# Antibody Fv design against ribosomal protein bL12c

The target is bL12c, a protein of the large ribosomal subunit. The site spans a helical face and the strands beside it, with hydrophobic side chains set among many charged ones.

Target sequence: MNTKITNIIEDLKSLTLLEAAELIKQIEETFDVDASITSQSQAIVMPTAVDNSNKNEIEEKTEFDIILEEVPAAKKIAILKVVRSITGLGLKEAKALVESAPKMIKDNTNKENSEEIKQQLEEAGAKVSIK

Starting Fv, heavy and light variable domains: VH: QVQLQQSRAELARPGASVKMSCKASGYNSTKLLIQWVKQRPGQALEWIGYILTHKGITKNNQKFKDKATLTADKSSSTAYMQLSSLTSDDSAVYYCARSRFLGLYWGQGTTLTVSS VL: DIVLTQSPAILSVTPGDSVSLSCRASQSIGKLLHWYQQRSHESPRLLITYASTLESGIPSRFSGNGSGTDFTLNINSVETEDFGMYFCQQDYTSPYTFGGGTKLEIK

The two are predicted to dock like this:
Amino acid sequence: MNTKITNIIEDLKSLTLLEAAELIKQIEETFDVDASITSQSQAIVMPTAVDNSNKNEIEEKTEFDIILEEVPAAKKIAILKVVRSITGLGLKEAKALVESAPKMIKDNTNKENSEEIKQQLEEAGAKVSIK
Amino acid sequence: QVQLQQSRAELARPGASVKMSCKASGYNSTKLLIQWVKQRPGQALEWIGYILTHKGITKNNQKFKDKATLTADKSSSTAYMQLSSLTSDDSAVYYCARSRFLGLYWGQGTTLTVSS
Amino acid sequence: DIVLTQSPAILSVTPGDSVSLSCRASQSIGKLLHWYQQRSHESPRLLITYASTLESGIPSRFSGNGSGTDFTLNINSVETEDFGMYFCQQDYTSPYTFGGGTKLEIK
Repeated sequence: MNTKITNIIEDLKSLTLLEAAELIKQIEETFDVDASITSQSQAIVMPTAVDNSNKNEIEEKTEFDIILEEVPAAKKIAILKVVRSITGLGLKEAKALVESAPKMIKDNTNKENSEEIKQQLEEAGAKVSIK
Repeated sequence: QVQLQQSRAELARPGASVKMSCKASGYNSTKLLIQWVKQRPGQALEWIGYILTHKGITKNNQKFKDKATLTADKSSSTAYMQLSSLTSDDSAVYYCARSRFLGLYWGQGTTLTVSS
Repeated sequence: DIVLTQSPAILSVTPGDSVSLSCRASQSIGKLLHWYQQRSHESPRLLITYASTLESGIPSRFSGNGSGTDFTLNINSVETEDFGMYFCQQDYTSPYTFGGGTKLEIK
């Protein structure tokens, strides 16, 4: 995981803007997610003196939103527990949110947290997307 | 930041149909939960429904089930609302809005005028 | 359907006054109530979420409180830019609904 991710990040640094755009499109189609290039972009953003014209930098997406798409009835209680933990909502509010799927359950979170939340919800039986 | 650009004002006759658009642009704008809201002068805002743009899954206010049809084109990050069998009661400003976890970020609105 | 009743319908004030706008829900919605401002010829702008959480970029003179059925938007020391319409909205249960609005106008 760590070594594979590091190698992927290094390859991403070598892409032109056009190649990165095509890669993002392919990732979105392959994985049915909003693709983003996260940790690599943080390092690139630090050089503030070079911020325009012919740069092939990809702006890092710094905020992620998580949508609860489907909640199978048999898994509702398990999913409710996770949603309460994630949202901090009261029991009735969290129940109403889960029953209102598709519904956004988190916004303005980072990439790592969004993937962790998605994993927890999917393990509980929910269908989830990150945008 | 995701920006919402709605289509321009529409003038229509009673009985016609119109299709409005709401194009999302900016970084990572392809998978959105887009809501639609009707505003008539002197009336409370009315929620029409929403659509998950990449899956086409909708949730609709039953009041509008025979009036408004929500669709999306995921390749262009555009949501659409079609209004059918127009009457003067359909004259309003229609907003699309991007869902937040809590609350909405609104587009600029599309004005529909239905007149004979 | 959950009815949100806003009062007063019109509130006439002088800049510098402090005001409270009321929103009452026909049944408990917990704290799932949000406030929007709409100035003339503009789209609504999100002010407050979850009854009391101030949206980023909104001046601290705005605040909200309440839970269950009774909610209040407070504006301390109204500024000239604050005049316009204010709406509450619930997203506790479908269909989502809005209040009828309070118009804040200059006295």

Numbering runs sequentially along each chain and follows no antibody scheme. Binder residues are marked heavy or light, and unmarked residues belong to the target. All structures and effects described here come from computation, and none has been measured in an experiment.

In the starting model, heavy F101 in CDR-H3 lies against T87, L89, L97 and M104 to K106. CDR-H2 covers I67, E69 and P102, while the light chain meets the helix around E93. Each candidate is built on the reference, the best design so far, and compared with it.

## The P102 patch and the E93 helix

The first candidate, heavy L33→Y / heavy I57→N, is predicted to bind far worse than the starting design. Heavy L33 in CDR-H1 rests on I67 and K103, and heavy I57 in CDR-H2 rests on P102. The candidate has no reliable pose, so its contacts are unknown. Tyrosine may crowd the first position, or asparagine may be too polar a partner for the proline ring, but the pair cannot be separated.

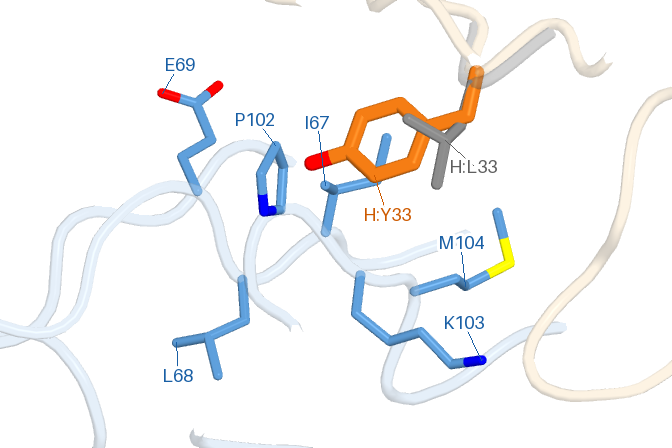
Heavy L33→Y near target I67, P102 and K103, with the candidate laid onto the reference pose, the old side chain gray, the new one orange and target residues blue. Here and below, any dashes link polar atoms that lie close in one sampled model; the description keeps to bonds found in a majority of the models.

Light Y92→Q, in CDR-L3, is expected to hurt badly. The tyrosine lies against E93 and A96, and with glutamine the complex is no longer modelled with confidence. A flexible amide probably cannot replace the broad surface that a ring offers this helix.

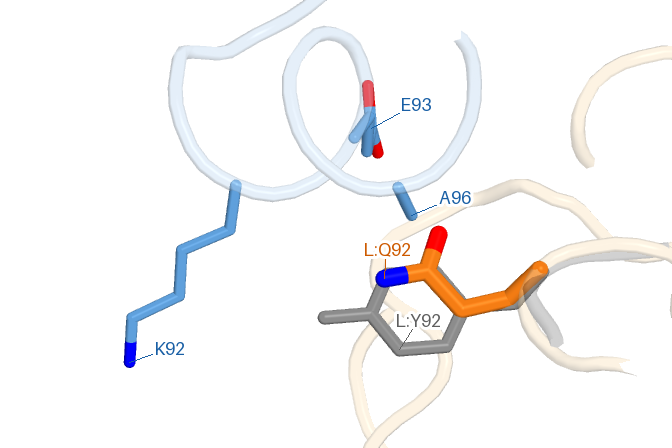
Light Y92→Q superposed on the reference pose, beside target K92, E93 and A96.

With light G30→K / light Y50→N, predicted binding is much worse. Light G30 in CDR-L1 only grazes E93, whereas light Y50 in CDR-L2 covers L89 and hydrogen-bonds to E93. No dependable pose emerges. A lysine near a glutamate looks attractive, but it may not fit where glycine sits, and asparagine lacks the tyrosine's reach and surface. Either change could be responsible.

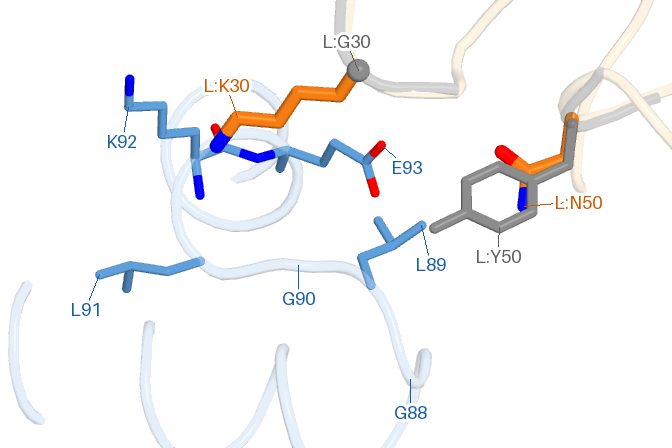
Light G30→K / light Y50→N overlaid on the reference pose, with target L89, G90 and E93.

The CDR-L3 pair light Y92→F / light S94→R is predicted to bind better. Phenylalanine keeps the ring on A96 and leans on K92 in place of E93. The serine has no lasting contact, but arginine is long enough to lie against S100 and hydrogen-bond to its backbone. Heavy N28 also gains contact with K131, and heavy L52 and heavy K59 with P102. Keeping the ring while adding reach plausibly explains the gain, though the credit belongs to the pair. This candidate becomes the reference.

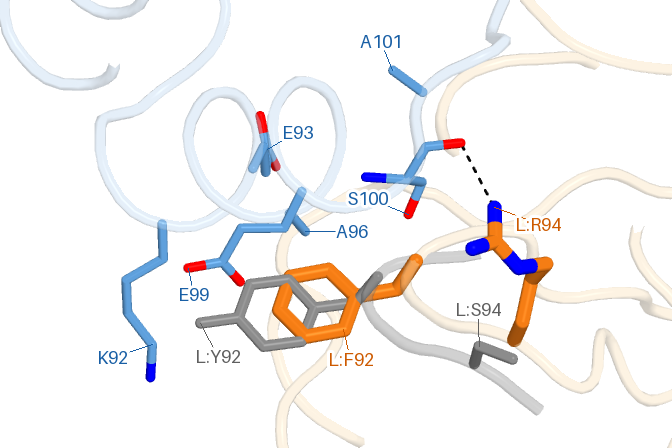
Light Y92→F / light S94→R with target K92, A96 and S100.

## The K103 strand and the E69 edge

Heavy S99→Y is expected to hurt severely. This CDR-H3 serine just brushes M104, and the tyrosine version gives no trustworthy pose. Slight contact need not mean spare room: a large ring here may collide with the target or distort the loop that presents heavy F101.

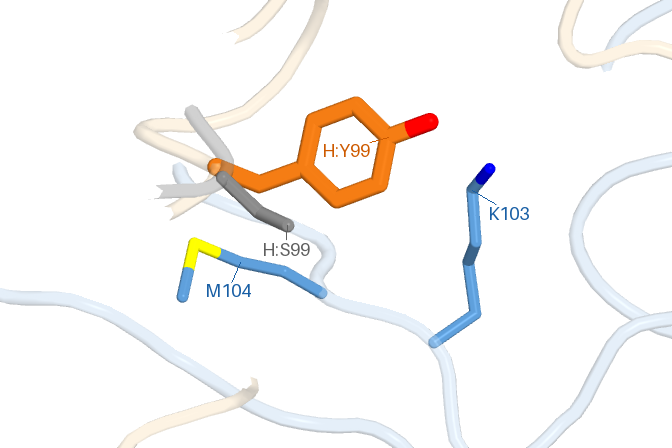
Heavy S99→Y beside target K103 and M104.

Heavy L52→Y, in CDR-H2, is expected to help. The tyrosine keeps the leucine's contacts with I67, E69 and P102 and adds a hydrogen bond to E69. Nearby, heavy K31 gains a hydrogen bond to S129, while heavy H54 loses its bond to E69 and heavy K59 leaves P102. A ring tipped with a hydroxyl seems well suited to a hydrophobic patch that ends in a carboxylate. The change is carried into the reference.

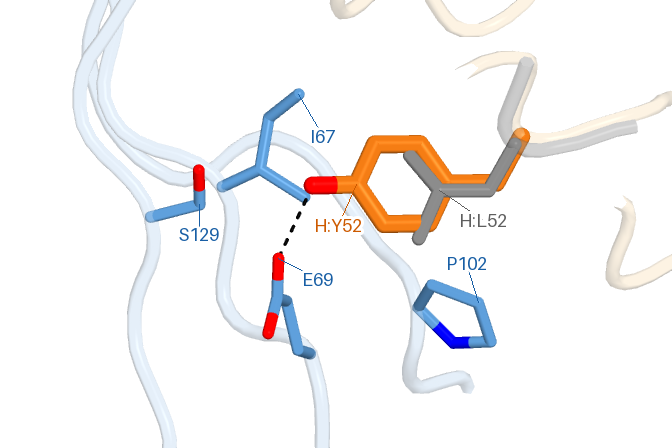
Heavy L52→Y among target I67, E69, P102 and S129.

For light D91→L, the prediction is far worse binding. This CDR-L3 aspartate forms a salt bridge with K103 in the starting model, although the two hardly meet in the current reference. With leucine, no convincing pose is found. The faint contact does not account for so large a loss, but a negative charge near K103 may matter more than a single model shows.

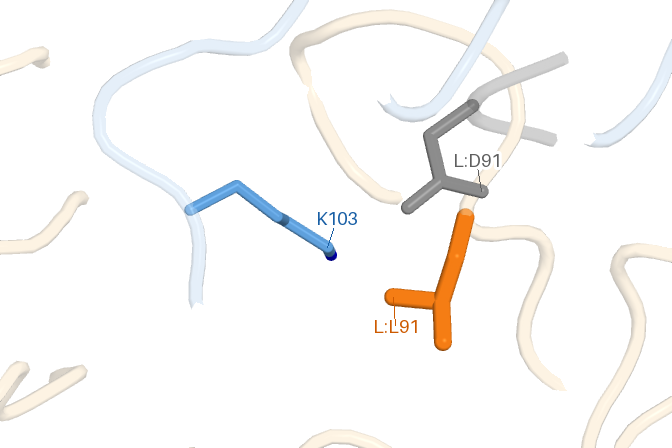
Light D91→L next to target K103.

Heavy K55→Y / light I29→V is also predicted to bind much worse. Heavy K55 in CDR-H2 lies against E69 and forms a salt bridge with it. The tyrosine hydrogen-bonds to E69 and K127 and rests on K127, but carries no charge. In CDR-L1, the valine gives up the isoleucine's faint touch on E93.

Elsewhere, heavy R98 pairs with D65, and the hydrogen bond from light Y50 moves from E93 to the backbone of G90. Heavy K31 loses its bond to S129, and light R94 no longer lies against S100. The new bonds apparently do not repay these losses, though neither change can be blamed alone.

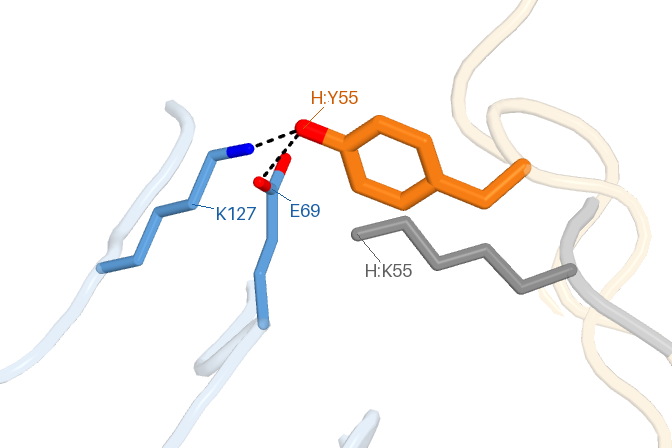
Heavy K55→Y with target E69 and K127.

Heavy Y52→L / light F92→Y restores two starting residues and is expected to hurt. The leucine still covers I67, E69 and P102 but cannot hydrogen-bond to E69, and the light-chain tyrosine keeps A96 without reaching K92. Heavy H54 regains its bond to E69, heavy K59 returns to P102 and heavy L33 meets I67, while heavy K31 loses S129. The result agrees with the earlier benefit of heavy Y52 and leaves the separate value of light F92 open.

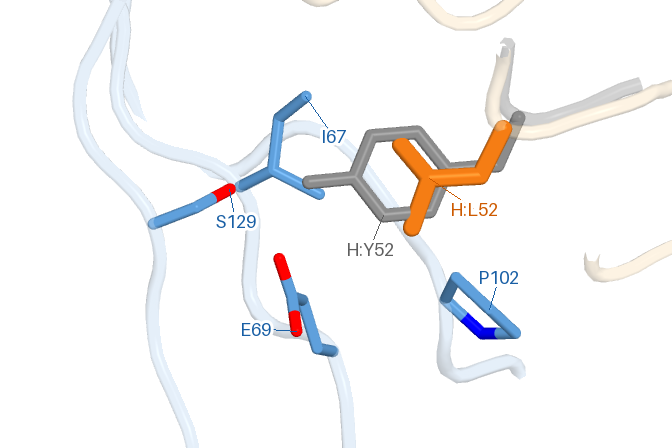
Heavy Y52→L with target I67, E69, P102 and S129.

## The K131 end and D107

Heavy N28→T, in CDR-H1, is predicted to bind about as well as the reference, which stays in place. The asparagine rests on K131, the target's last residue, and threonine makes no persistent contact. Heavy K31 and heavy L32 lose their hold on K131 too. Since the outcome hardly moves, these peripheral contacts probably contribute little.

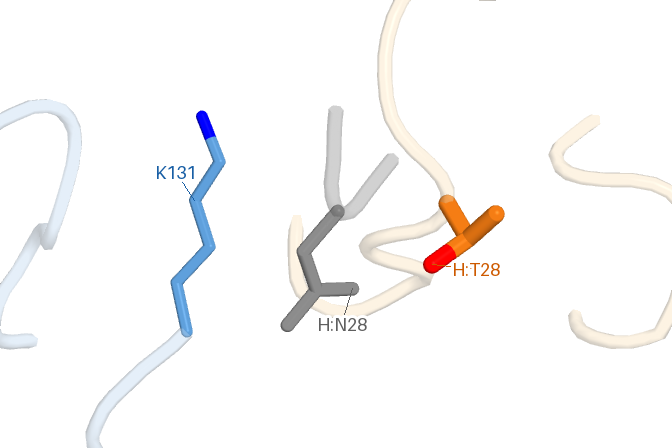
Heavy N28→T near target K131.

The candidate heavy H54→F / heavy R100→G is predicted to bind worse. Heavy H54 in CDR-H2 is only marginally in touch with E69, and phenylalanine finds no steady partner. Heavy R100 in CDR-H3 lies along D107 and forms a salt bridge with it, whereas glycine merely skims M104.

Light S28 gains a hydrogen bond to K92, and light Y50 again trades E93 for the G90 backbone. Light Y96 loses its bond to K103, and heavy L32 leaves K131. The missing salt bridge and a floppier loop are likely causes, but the glycine is not tested alone.

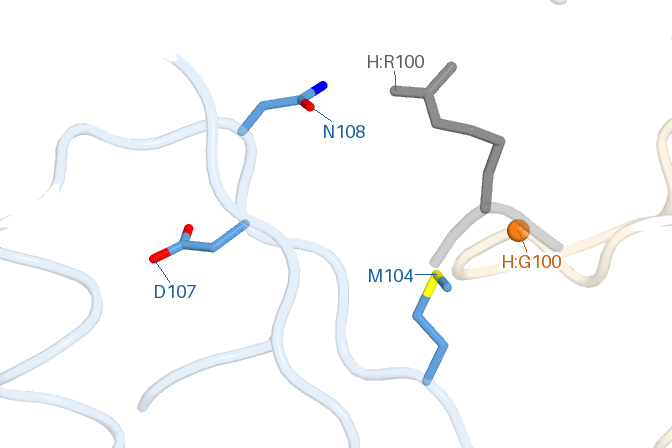
Heavy R100→G with target M104, D107 and N108.

## The CDR1 loops

Light I29→H / light L32→R is expected to hurt greatly. In CDR-L1, light I29 has only a glancing contact with E93, while light L32 sits against it. The candidate cannot be placed on the target with confidence. Arginine could pair with E93 in principle, but it may not fit the leucine's space, and histidine may disturb an isoleucine that typically supports this loop from within.

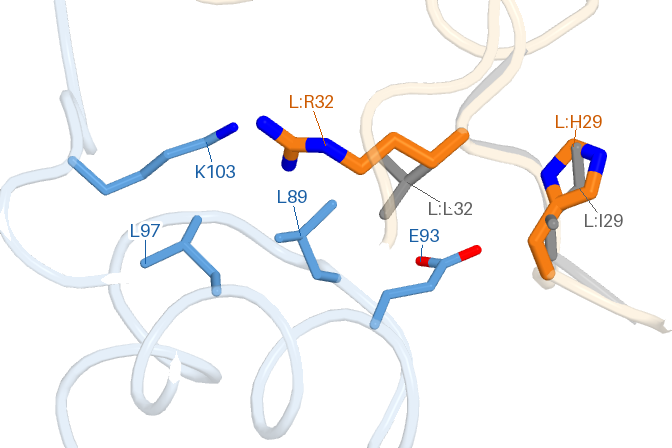
Light I29→H / light L32→R laid onto the reference pose, with target L89, E93, L97 and K103.

Predicted binding is likewise far worse for heavy Y27→H / light L32→K. Heavy Y27 in CDR-H1 rests on E63 in the reference, and light L32 on E93. Again there is no reliable pose from which to read new contacts. Both candidates with a positive charge at light position 32 fare poorly, which suggests that leucine's compact, nonpolar shape matters. Each includes a second change, however, so this remains an inference.

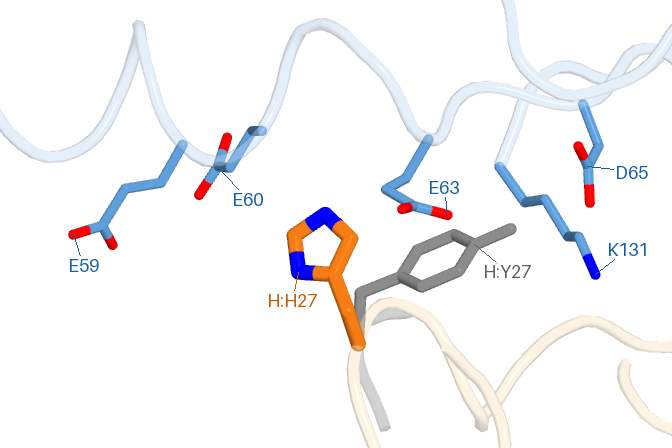
Heavy Y27→H superposed on the reference pose, near target E60, E63 and D65.

## CDR-H3 and the CDR2 loops

Heavy R98→Q / light T53→K is expected to help. In the reference, heavy R98 in CDR-H3 sits close to the like-charged K131, and the neutral glutamine only grazes that lysine. Light position 53, in CDR-L2, has no steady target contact as either threonine or lysine.

Heavy R100 gains a salt bridge with D65, though it now comes near K131 itself. Heavy F101 adds contact with D107, while light R94 stops lying against S100. Relieved repulsion and a better seated CDR-H3 are a plausible explanation, but a contribution from light K53 cannot be excluded. Both changes enter the reference.

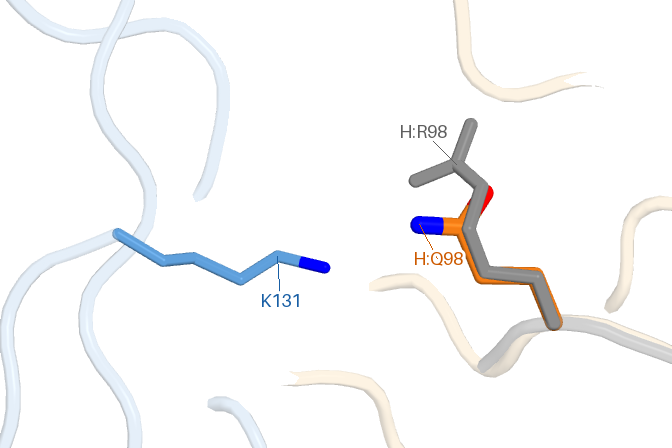
Heavy R98→Q beside target K131, with the previous binder laid onto the new pose.

With heavy Y52→I, the Fv is predicted to bind far worse. Of the tyrosine's partners I67, E69 and P102, isoleucine retains only P102, and the pose shifts. Heavy N28 leaves K131, heavy K31 loses its bond to S129 and heavy L33 comes off P102. Leucine also lacks the hydroxyl yet spans the whole patch, so shape probably matters too: isoleucine branches next to the backbone and may be unable to lie the same way.

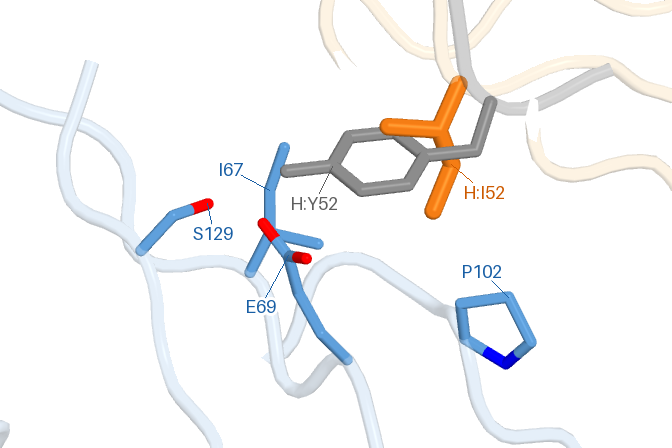
Heavy Y52→I with target I67, E69, P102 and S129.

## The whole interface

The best design overall carries heavy L52→Y / heavy R98→Q / light T53→K / light Y92→F / light S94→R. It is predicted to bind far better than the starting Fv, and its interface is modelled with confidence.

Final Fv: VH: QVQLQQSRAELARPGASVKMSCKASGYNSTKLLIQWVKQRPGQALEWIGYIYTHKGITKNNQKFKDKATLTADKSSSTAYMQLSSLTSDDSAVYYCAQSRFLGLYWGQGTTLTVSS VL: DIVLTQSPAILSVTPGDSVSLSCRASQSIGKLLHWYQQRSHESPRLLITYASKLESGIPSRFSGNGSGTDFTLNINSVETEDFGMYFCQQDFTRPYTFGGGTKLEIK

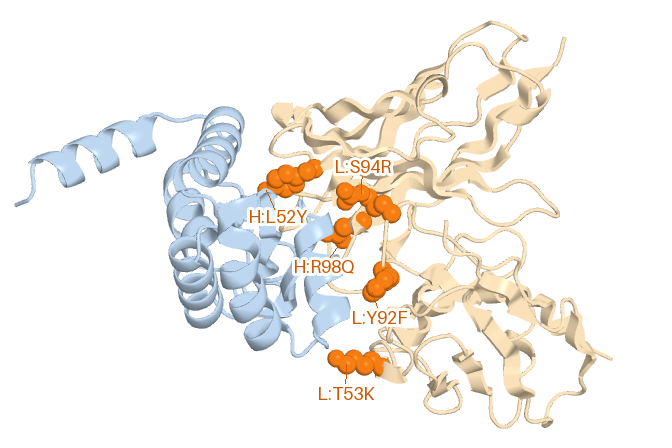
The final complex, with the target pale blue, the binder pale orange and side chains that differ from the start shown as orange spheres.

## What the target wants from a binder

On the heavy side, the predictions favor tyrosine at position 52, covering I67 and P102 while hydrogen-bonding to E69. Leucine is second best and isoleucine much poorer. They also favor keeping nonpolar heavy L33 and heavy I57 at P102, and positive heavy K55 and heavy R100 opposite E69 and the D65/D107 pair, although these positions are only varied alongside others. Heavy position 99 appears to need a small residue, and the best design is neutral at heavy position 98, near K131. Heavy F101 and heavy Y50 are never varied, but in the model they cover the hydrophobic patch around L89 and bond to the S100 and P102 backbone, respectively.

On the light side, the predictions favor an aromatic ring at position 92 over A96, together with an arginine at 94 that reaches the S100 backbone. Light D91 supplies an acid for K103, with light Y96 bonding alongside it, and light L32 and light Y50 flank E93.

The changes to avoid are bulk at heavy position 99, glutamine in place of the ring at light position 92, and a hydrophobic replacement for light D91. With less certainty, the predictions also argue against removing the charges that face E69 and D107, and against adding positive residues to CDR-L1 simply because E93 is close.